Nanobody substitutions at the surface of Cmr5

The target is the bacterial CRISPR type III-B/RAMP module-associated protein Cmr5: MANKTLEQEIAKFAYEKVKNSSENDKRNFKKLPALIITNGLIPTLAYYKEERNIYEAISDWLKNKKLIEGDALNYLLNSHSETLRRATLEVLKLSEYLKRFSEIEGE

The binder starts as this nanobody: QVQLQESGGGLVQAGGSLRLSCAASGSTFSIRDAGWYRQAPGKQRELVAVILDDLAFYADSVKGRFTISRDNAKNTVYLQMDSLRPEDTAVYYCNARFDGSSGEQYWGQGTQVTVSS

Modelled complex:
Amino acid sequence: MANKTLEQEIAKFAYEKVKNSSENDKRNFKKLPALIITNGLIPTLAYYKEERNIYEAISDWLKNKKLIEGDALNYLLNSHSETLRRATLEVLKLSEYLKRFSEIEGE
Amino acid sequence: QVQLQESGGGLVQAGGSLRLSCAASGSTFSIRDAGWYRQAPGKQRELVAVILDDLAFYADSVKGRFTISRDNAKNTVYLQMDSLRPEDTAVYYCNARFDGSSGEQYWGQGTQVTVSS
Repeated sequence: MANKTLEQEIAKFAYEKVKNSSENDKRNFKKLPALIITNGLIPTLAYYKEERNIYEAISDWLKNKKLIEGDALNYLLNSHSETLRRATLEVLKLSEYLKRFSEIEGE
Repeated sequence: QVQLQESGGGLVQAGGSLRLSCAASGSTFSIRDAGWYRQAPGKQRELVAVILDDLAFYADSVKGRFTISRDNAKNTVYLQMDSLRPEDTAVYYCNARFDGSSGEQYWGQGTQVTVSS
């Protein structure tokens, strides 16, 4: 199994989320890596709770990776620190592709 | 100054092939991300293909017919266009973002592709 297969999966998921996204969503995707690095995953999820497309992109990916069940924010608030650490790393990887695609397709 | 220079456009009959090139100059950094876009008369510009590192992605309308690739040694991005159709007629633009840039995109001036029936 090659690392490119895993990167291909993340990049494909990010591409599909971005190509139909609004300009507002693209602006939020561009900010996502920095927000996670600065504030952590849980505060970032809380910040975007009402930004459906941003929240669902993160939530859908974490469900795909089997790192959460149900609502992402509620699950991670009640999870072990190791689960939160792994989820944070997965979302950081995703967020870089979400940002990169948003930069290419947006202004 | 960083510049992107497109080449390879022209007139071709339906079913034919063209290879577009987008050569970068004025940068000491490699291309990180690049894309090809096209704009037909009276239509909005649309994404055709993107390449992020070694991963390629395509619009549904060109999937299976077009291939994006790059040569880091030449700092050049390519679009191989096979099985061309009259609907592919457009001005094709490349854009690129380089390693070490603060997020700045650079655009080529465009190259005309015309596919006759």

The site is largely helical. Target residues A11, Y15, Y97, F101 and I104 offer nonpolar surface, accompanied by charged residues such as R100 and E103. The nanobody meets it with CDR2, parts of CDR1 and CDR3, and some framework residues. Numbering runs sequentially along each chain, without an antibody scheme.

All structures and binding effects here are computed, and none is measured. Each mutant is made from the running best, initially the starting design, and compared with it.

Problem. What does L55G in CDR2 do to predicted affinity?

Solution. Predicted affinity falls. Binder L55 rests against target E7 and Q8, whereas the glycine mutant cannot be placed reliably on the target. Glycine removes the side chain and makes the backbone more flexible, and either change could contribute.

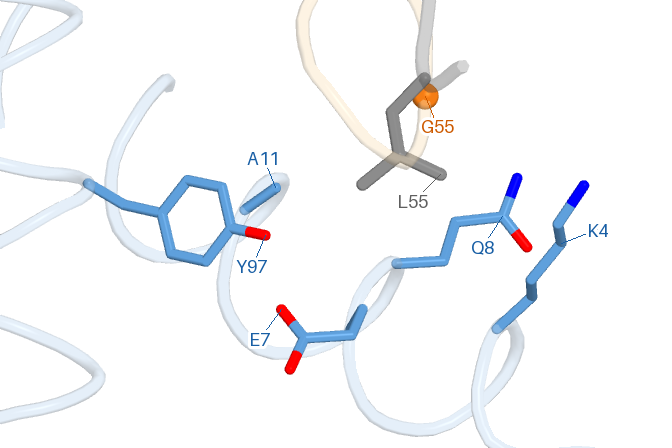
L55G laid onto the earlier design's pose, with the old side chain in gray, the new residue in orange and target K4, E7, Q8, A11 and Y97 in blue. Each close-up shows one of several predicted models, with close polar atoms joined by dashes; some don't hold up in repeat predictions, and the text doesn't count them.

Problem. How does R32H in CDR1 fare?

Solution. It is predicted to impair binding. Binder R32 forms a salt bridge with target E103, despite lying near the like charge of target R100. The mutant has no dependable pose. Histidine is shorter and mostly neutral, so losing the bridge may cost more than easing the repulsion saves.

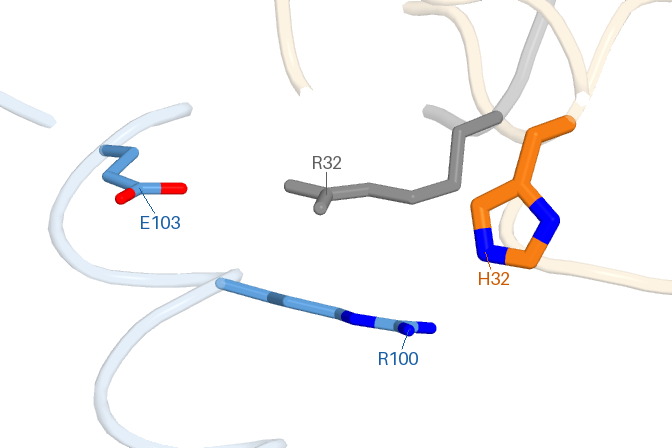
R32H with target R100 and E103.

Problem. F57Y adds a hydroxyl to a CDR2 ring. What follows?

Solution. Predicted affinity falls. Binder F57 sits among target A11, K12, Y15 and F101, and with tyrosine the modelled complex becomes uncertain. The hydroxyl may lack room, or a hydrogen-bond partner, in these largely nonpolar surroundings.

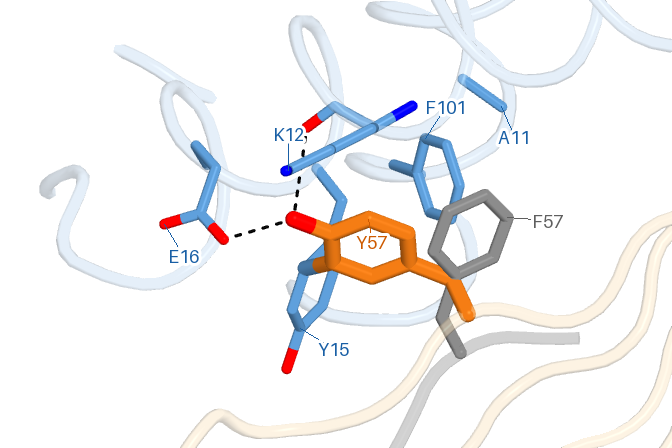
F57Y with target A11, K12, Y15, E16 and F101.

Problem. What is the effect of L55F?

Solution. This substitution is predicted to impair binding. Leucine's packing against target E7 and Q8 gives way to an uncertain pose. Phenylalanine is also hydrophobic, which suggests that shape matters here as well as nonpolar character.

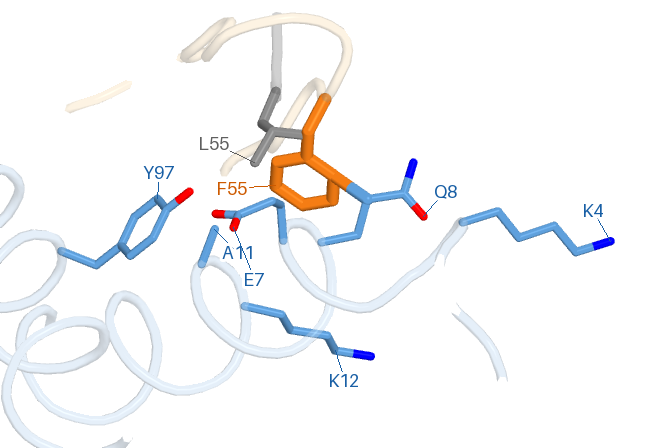
L55F with target K4, E7, Q8, A11, K12 and Y97.

Problem. How does L55A compare with the running best?

Solution. Predicted affinity falls, and no reliable arrangement of the two proteins emerges. Alanine's methyl group is probably too short to replace leucine against target E7 and Q8. Since alanine lacks glycine's unusual flexibility, missing bulk is a plausible explanation for both mutants.

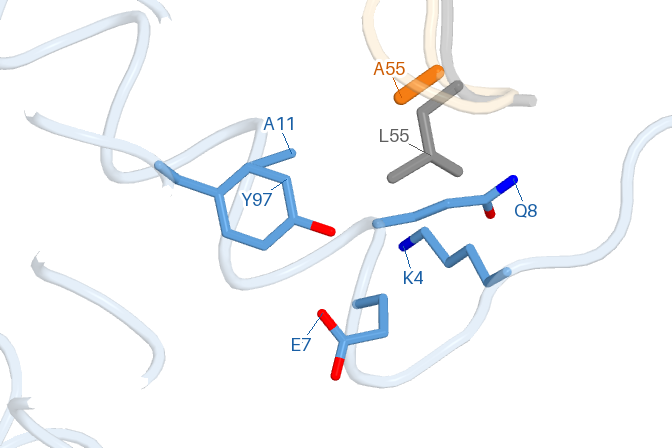
L55A with target K4, E7, Q8, A11 and Y97.

Problem. What happens with D53W in CDR2?

Solution. The substitution is predicted to impair binding. Binder D53 makes a salt bridge with target R100, while the mutant's placement is unresolved. Tryptophan can stack against arginine, but here its bulky ring appears to be no substitute for a negative charge.

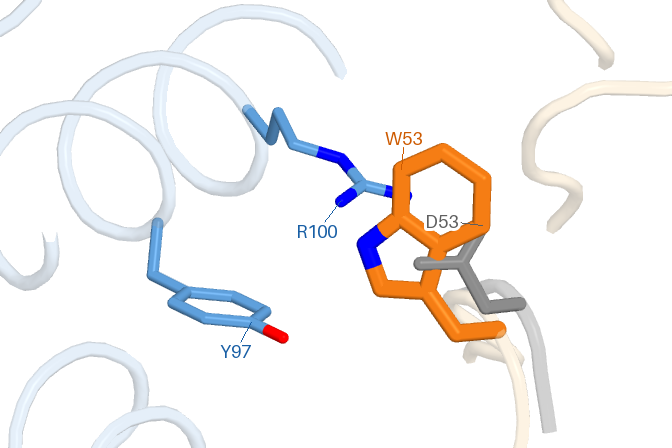
D53W laid onto the earlier design's pose, with target Y97 and R100.

Problem. L52N puts an amide into CDR2. Which way does the prediction move?

Solution. Predicted affinity falls. Binder L52 contacts target Y97, R100, F101 and I104, and the asparagine mutant yields no trustworthy pose. An amide probably gives up favorable interactions with water for little return on this mostly hydrophobic patch.

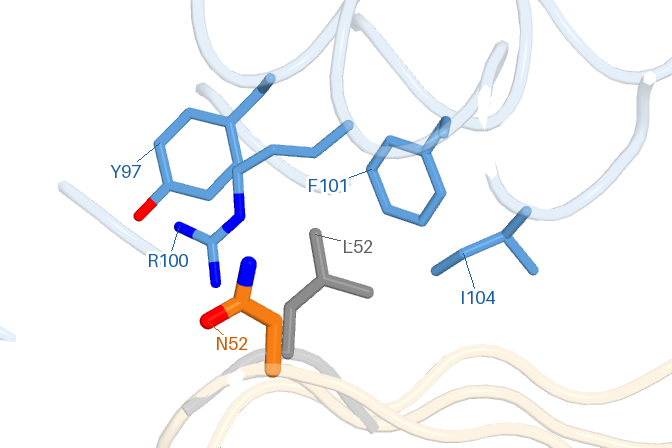
L52N laid onto the earlier design's pose, with target Y97, R100, F101 and I104.

Problem. What does Y58S in CDR2 do?

Solution. Predicted affinity rises sharply, and this mutant becomes the running best. Both tyrosine and serine only graze target Y15. Elsewhere, binder L55 gains packing against target Y97, binder L47 loses its contact with target Y15, and the salt bridge from binder D54 to target K4 disappears. The direct contacts do not explain the gain, although removing a large ring may let CDR2 settle differently.

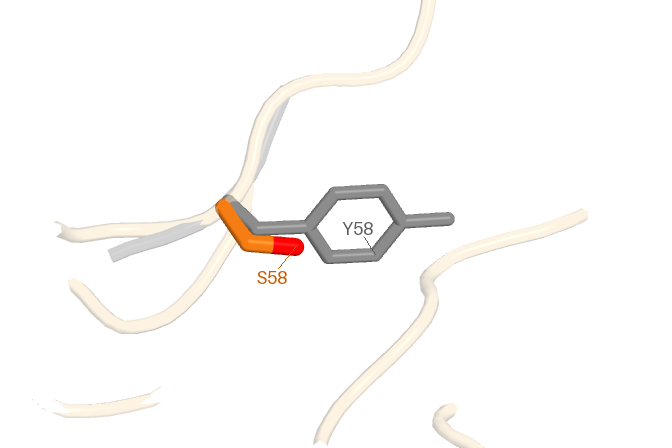
Y58S, with no target residue close enough to be drawn.

Problem. With Y58S carried forward, how does L55E fare?

Solution. It is predicted to impair binding severely. Binder L55 now lies against target E7, Q8 and Y97, but the glutamate mutant cannot be positioned with confidence. A negative charge beside target E7 would probably add repulsion to the loss of hydrophobic packing.

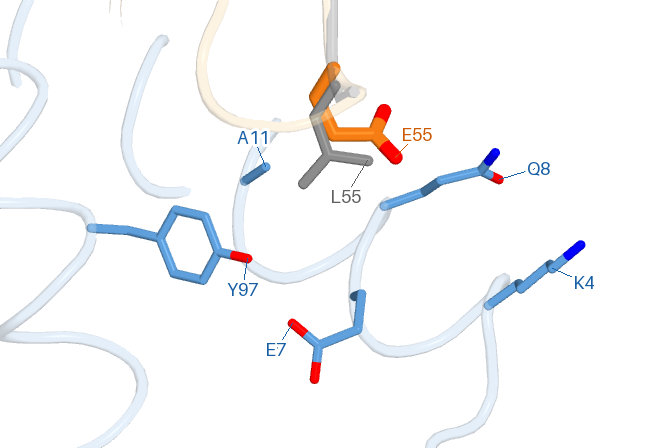
L55E with target K4, E7, Q8, A11 and Y97.

Problem. What is the combined effect of R32L+D54F+F57I?

Solution. Predicted affinity falls steeply, and the pose becomes uncertain. In the running best, binder R32 leans on target R100 and pairs with target E103, binder D54 just brushes target K4, and binder F57 contacts target A11, K12, Y15 and F101. Losing the salt bridge and the ring at position 57 could both matter, but the effect cannot be assigned to any one substitution.

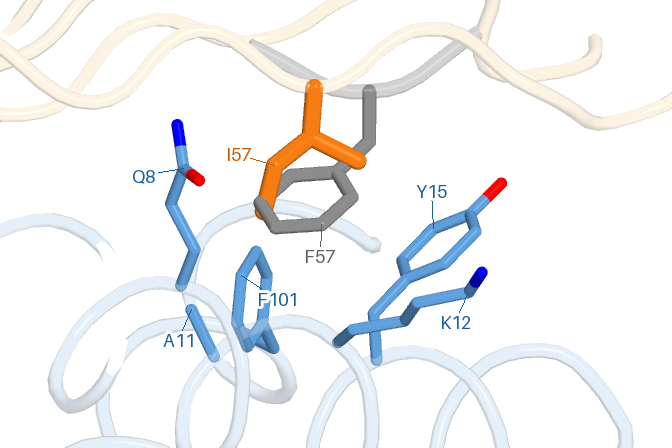
F57I with target Q8, A11, K12, Y15 and F101.

Problem. How does the binder respond to R32W+L55K+Q105N?

Solution. Together these are predicted to impair binding greatly. They replace the arginine that meets target R100 and E103, the leucine against target E7, Q8 and Y97, and a CDR3 glutamine that hydrogen-bonds to the target E103 backbone and touches target E107. The mutant has no reliable pose. Lysine might in principle pair with target E7, but its own effect cannot be separated from the others.

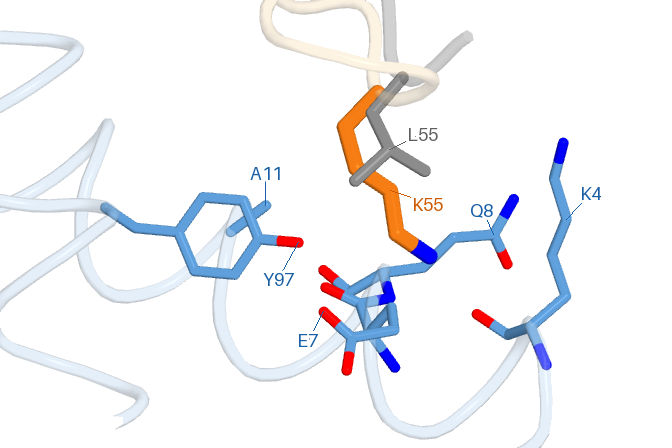
L55K laid onto the earlier design's pose, with target K4, E7, Q8, A11 and Y97.

Problem. What does D54T in CDR2 do?

Solution. Predicted affinity falls. Binder D54 has only a marginal contact with target K4, and threonine makes no persistent contact, so the contacts explain little. Aspartate may help through longer-range attraction or by supporting the shape of the loop.

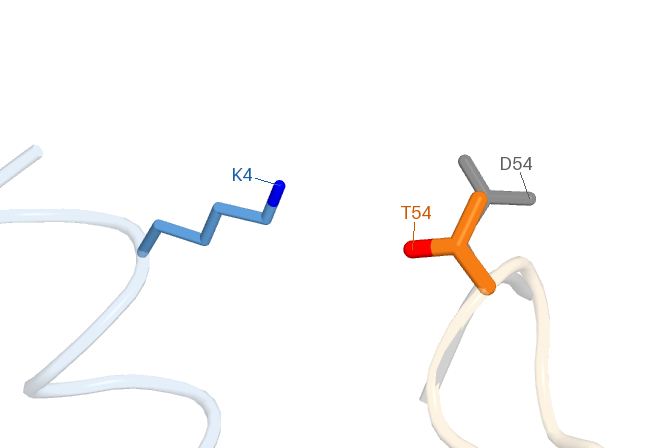
D54T with target K4.

Problem. What does L55F do in a binder that carries Y58S?

Solution. It is predicted to impair binding here too. Phenylalanine keeps leucine's contacts with target E7 and Q8 but exchanges target Y97 for A11. Binder D33 also ceases to lie near the like charge of target E103, which apparently does not compensate. Branched leucine seems to fit this spot better than a flat ring does.

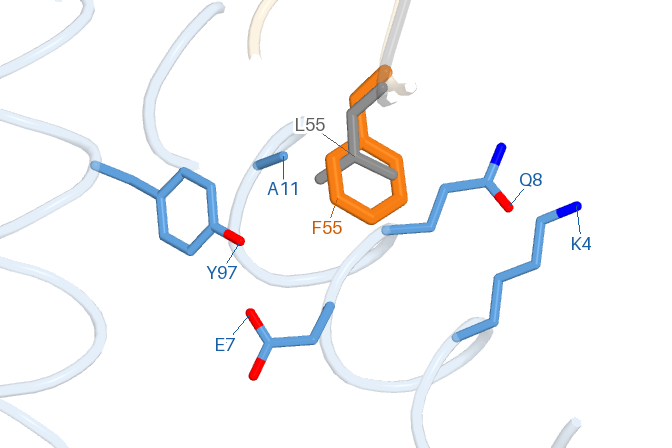
L55F with target K4, E7, Q8, A11 and Y97.

Problem. Q105S shortens a polar side chain in CDR3. What is the result?

Solution. Predicted affinity rises, and Q105S joins Y58S in the running best. Glutamine hydrogen-bonds to the target E103 backbone and rests against target E107, a loop residue, whereas serine hydrogen-bonds to that E107. The binder framework gains contacts too: Y37 packs against target E107, R45 hydrogen-bonds to that residue's backbone, and L47 meets target I104. The smaller side chain may make room for this end of the target to approach the framework.

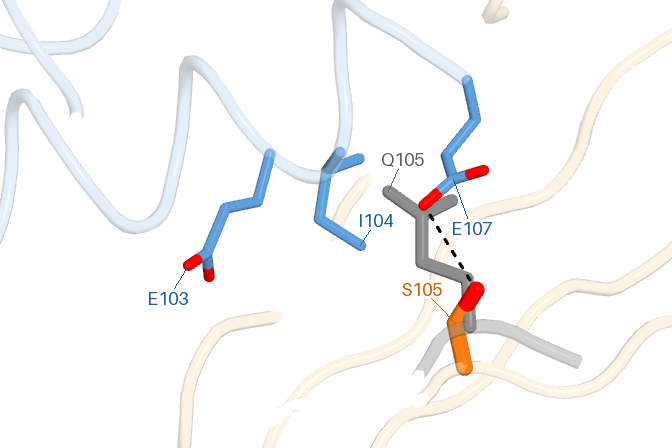
Q105S with target E103, I104 and E107.

Problem. How does D99R+S101N+S102P, all in CDR3, compare?

Solution. The set is predicted to improve binding, and all three substitutions enter the running best. None of these positions holds a lasting contact with the target before or after, though binder L52 regains the packing against target Y97 seen in the starting design. The effect may be indirect, perhaps through proline stiffening the loop or through the more positive charge. No single substitution can be credited.

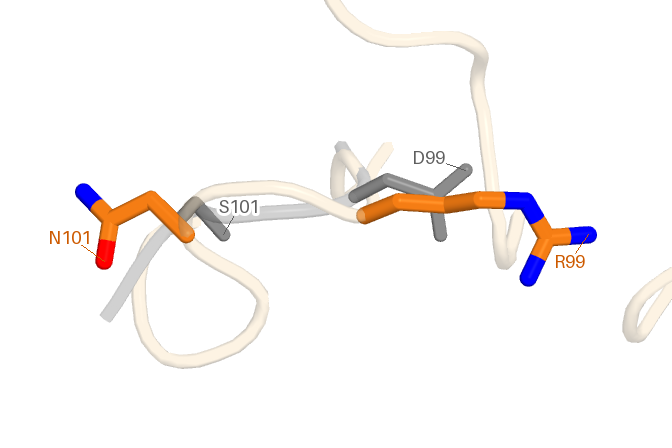
D99R and S101N, with no target residue close enough to be drawn.

Problem. What does D53Y do to this running best?

Solution. Predicted affinity falls sharply. Aspartate's salt bridge with target R100 is replaced by a glancing contact from tyrosine. Binder D33 also loses its own bridge to target R100 and its proximity to target E103, while binder S58 loses a backbone hydrogen bond to target Y15. Taken with D53W, this suggests that a small acidic residue here helps hold the surrounding interface in place.

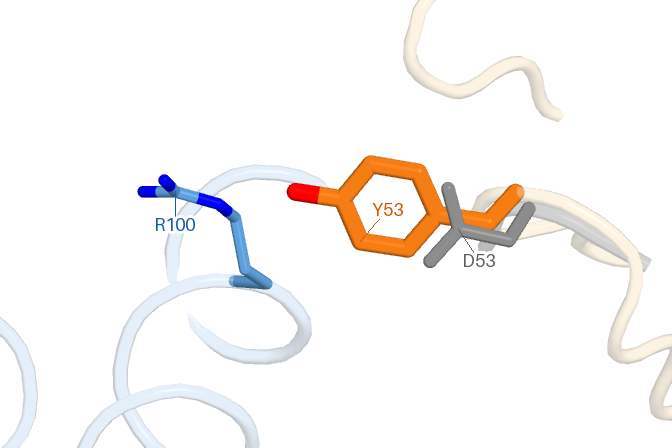
D53Y with target R100.

Problem. S105Q restores the original glutamine in the altered CDR3. What happens?

Solution. The reversal is predicted to impair binding, so serine stays. Its hydrogen bond to target E107 is lost, and glutamine finds no steady partner. Binder Y37 and N95 also stop packing against target E107, supporting the idea that a short side chain helps accommodate that residue.

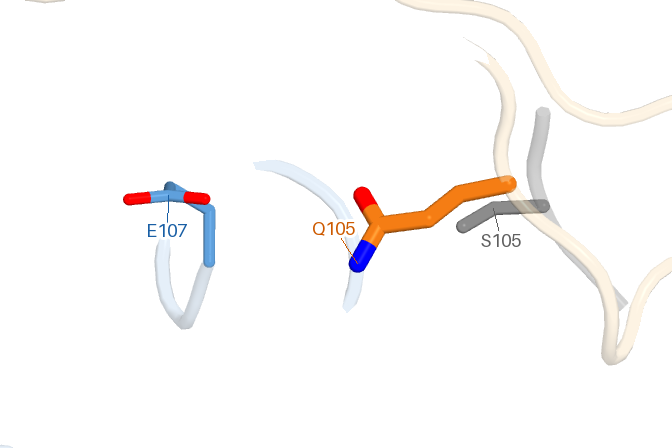
S105Q with target E107.

Problem. What is the effect of F57G?

Solution. Predicted affinity falls by a large margin. Glycine removes the ring that lies against target A11, K12, Y15 and F101, and the complex can no longer be modelled with confidence. Together with F57Y, this points to a need for a large, fully nonpolar side chain.

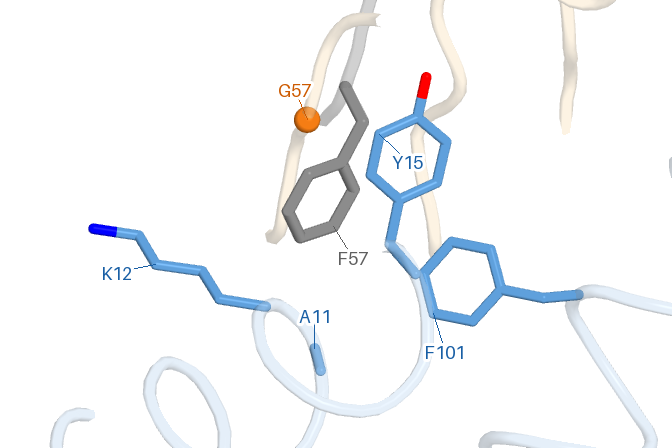
F57G with target A11, K12, Y15 and F101.

The best design overall carries Y58S+D99R+S101N+S102P+Q105S. Its predicted affinity is far above that of the starting design, and its interface is modelled with confidence.

Its sequence is: QVQLQESGGGLVQAGGSLRLSCAASGSTFSIRDAGWYRQAPGKQRELVAVILDDLAFSADSVKGRFTISRDNAKNTVYLQMDSLRPEDTAVYYCNARFRGNPGESYWGQGTQVTVSS

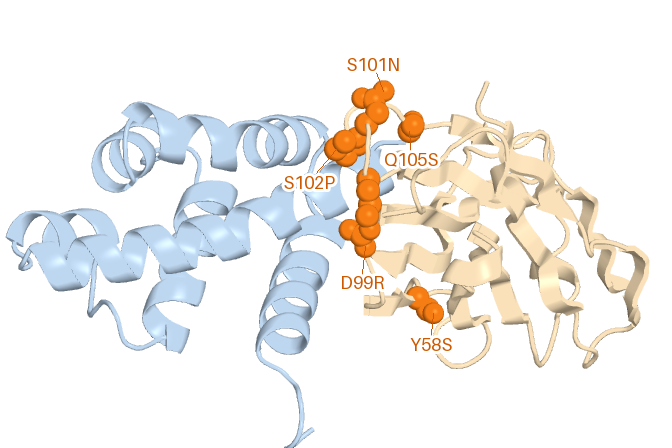
The whole final complex, with the target in pale blue, the binder in pale orange and the side chains that differ from the start as orange spheres.

Against this face of Cmr5, the predictions favor a hydrophobic CDR2 core with closely matched shapes. Binder L52 covers target Y97, R100 and F101, binder L55 lies against target E7, Q8 and Y97, and binder F57 sits among target A11, K12, Y15 and F101. Binder V50 and L47 extend the packing to target I104, although neither is varied here.

Around that core, the predictions favor aspartate at binder position 53, which joins binder D33 in pairing with target R100, and they favor keeping binder R32 and D54. Serine is preferred to the larger original residues at binder positions 58 and 105. At 105 it hydrogen-bonds to target E107, which binder Y37, R45, N95, R97 and W107 also engage. Binder R99, N101 and P102 are favored as a group.

The changes to avoid in the binder, according to the predictions, are a polar amide at 52, a bulky aromatic in place of the acid at 53, a tiny, aromatic or acidic residue at 55, and either removing the ring or adding a hydroxyl to it at 57.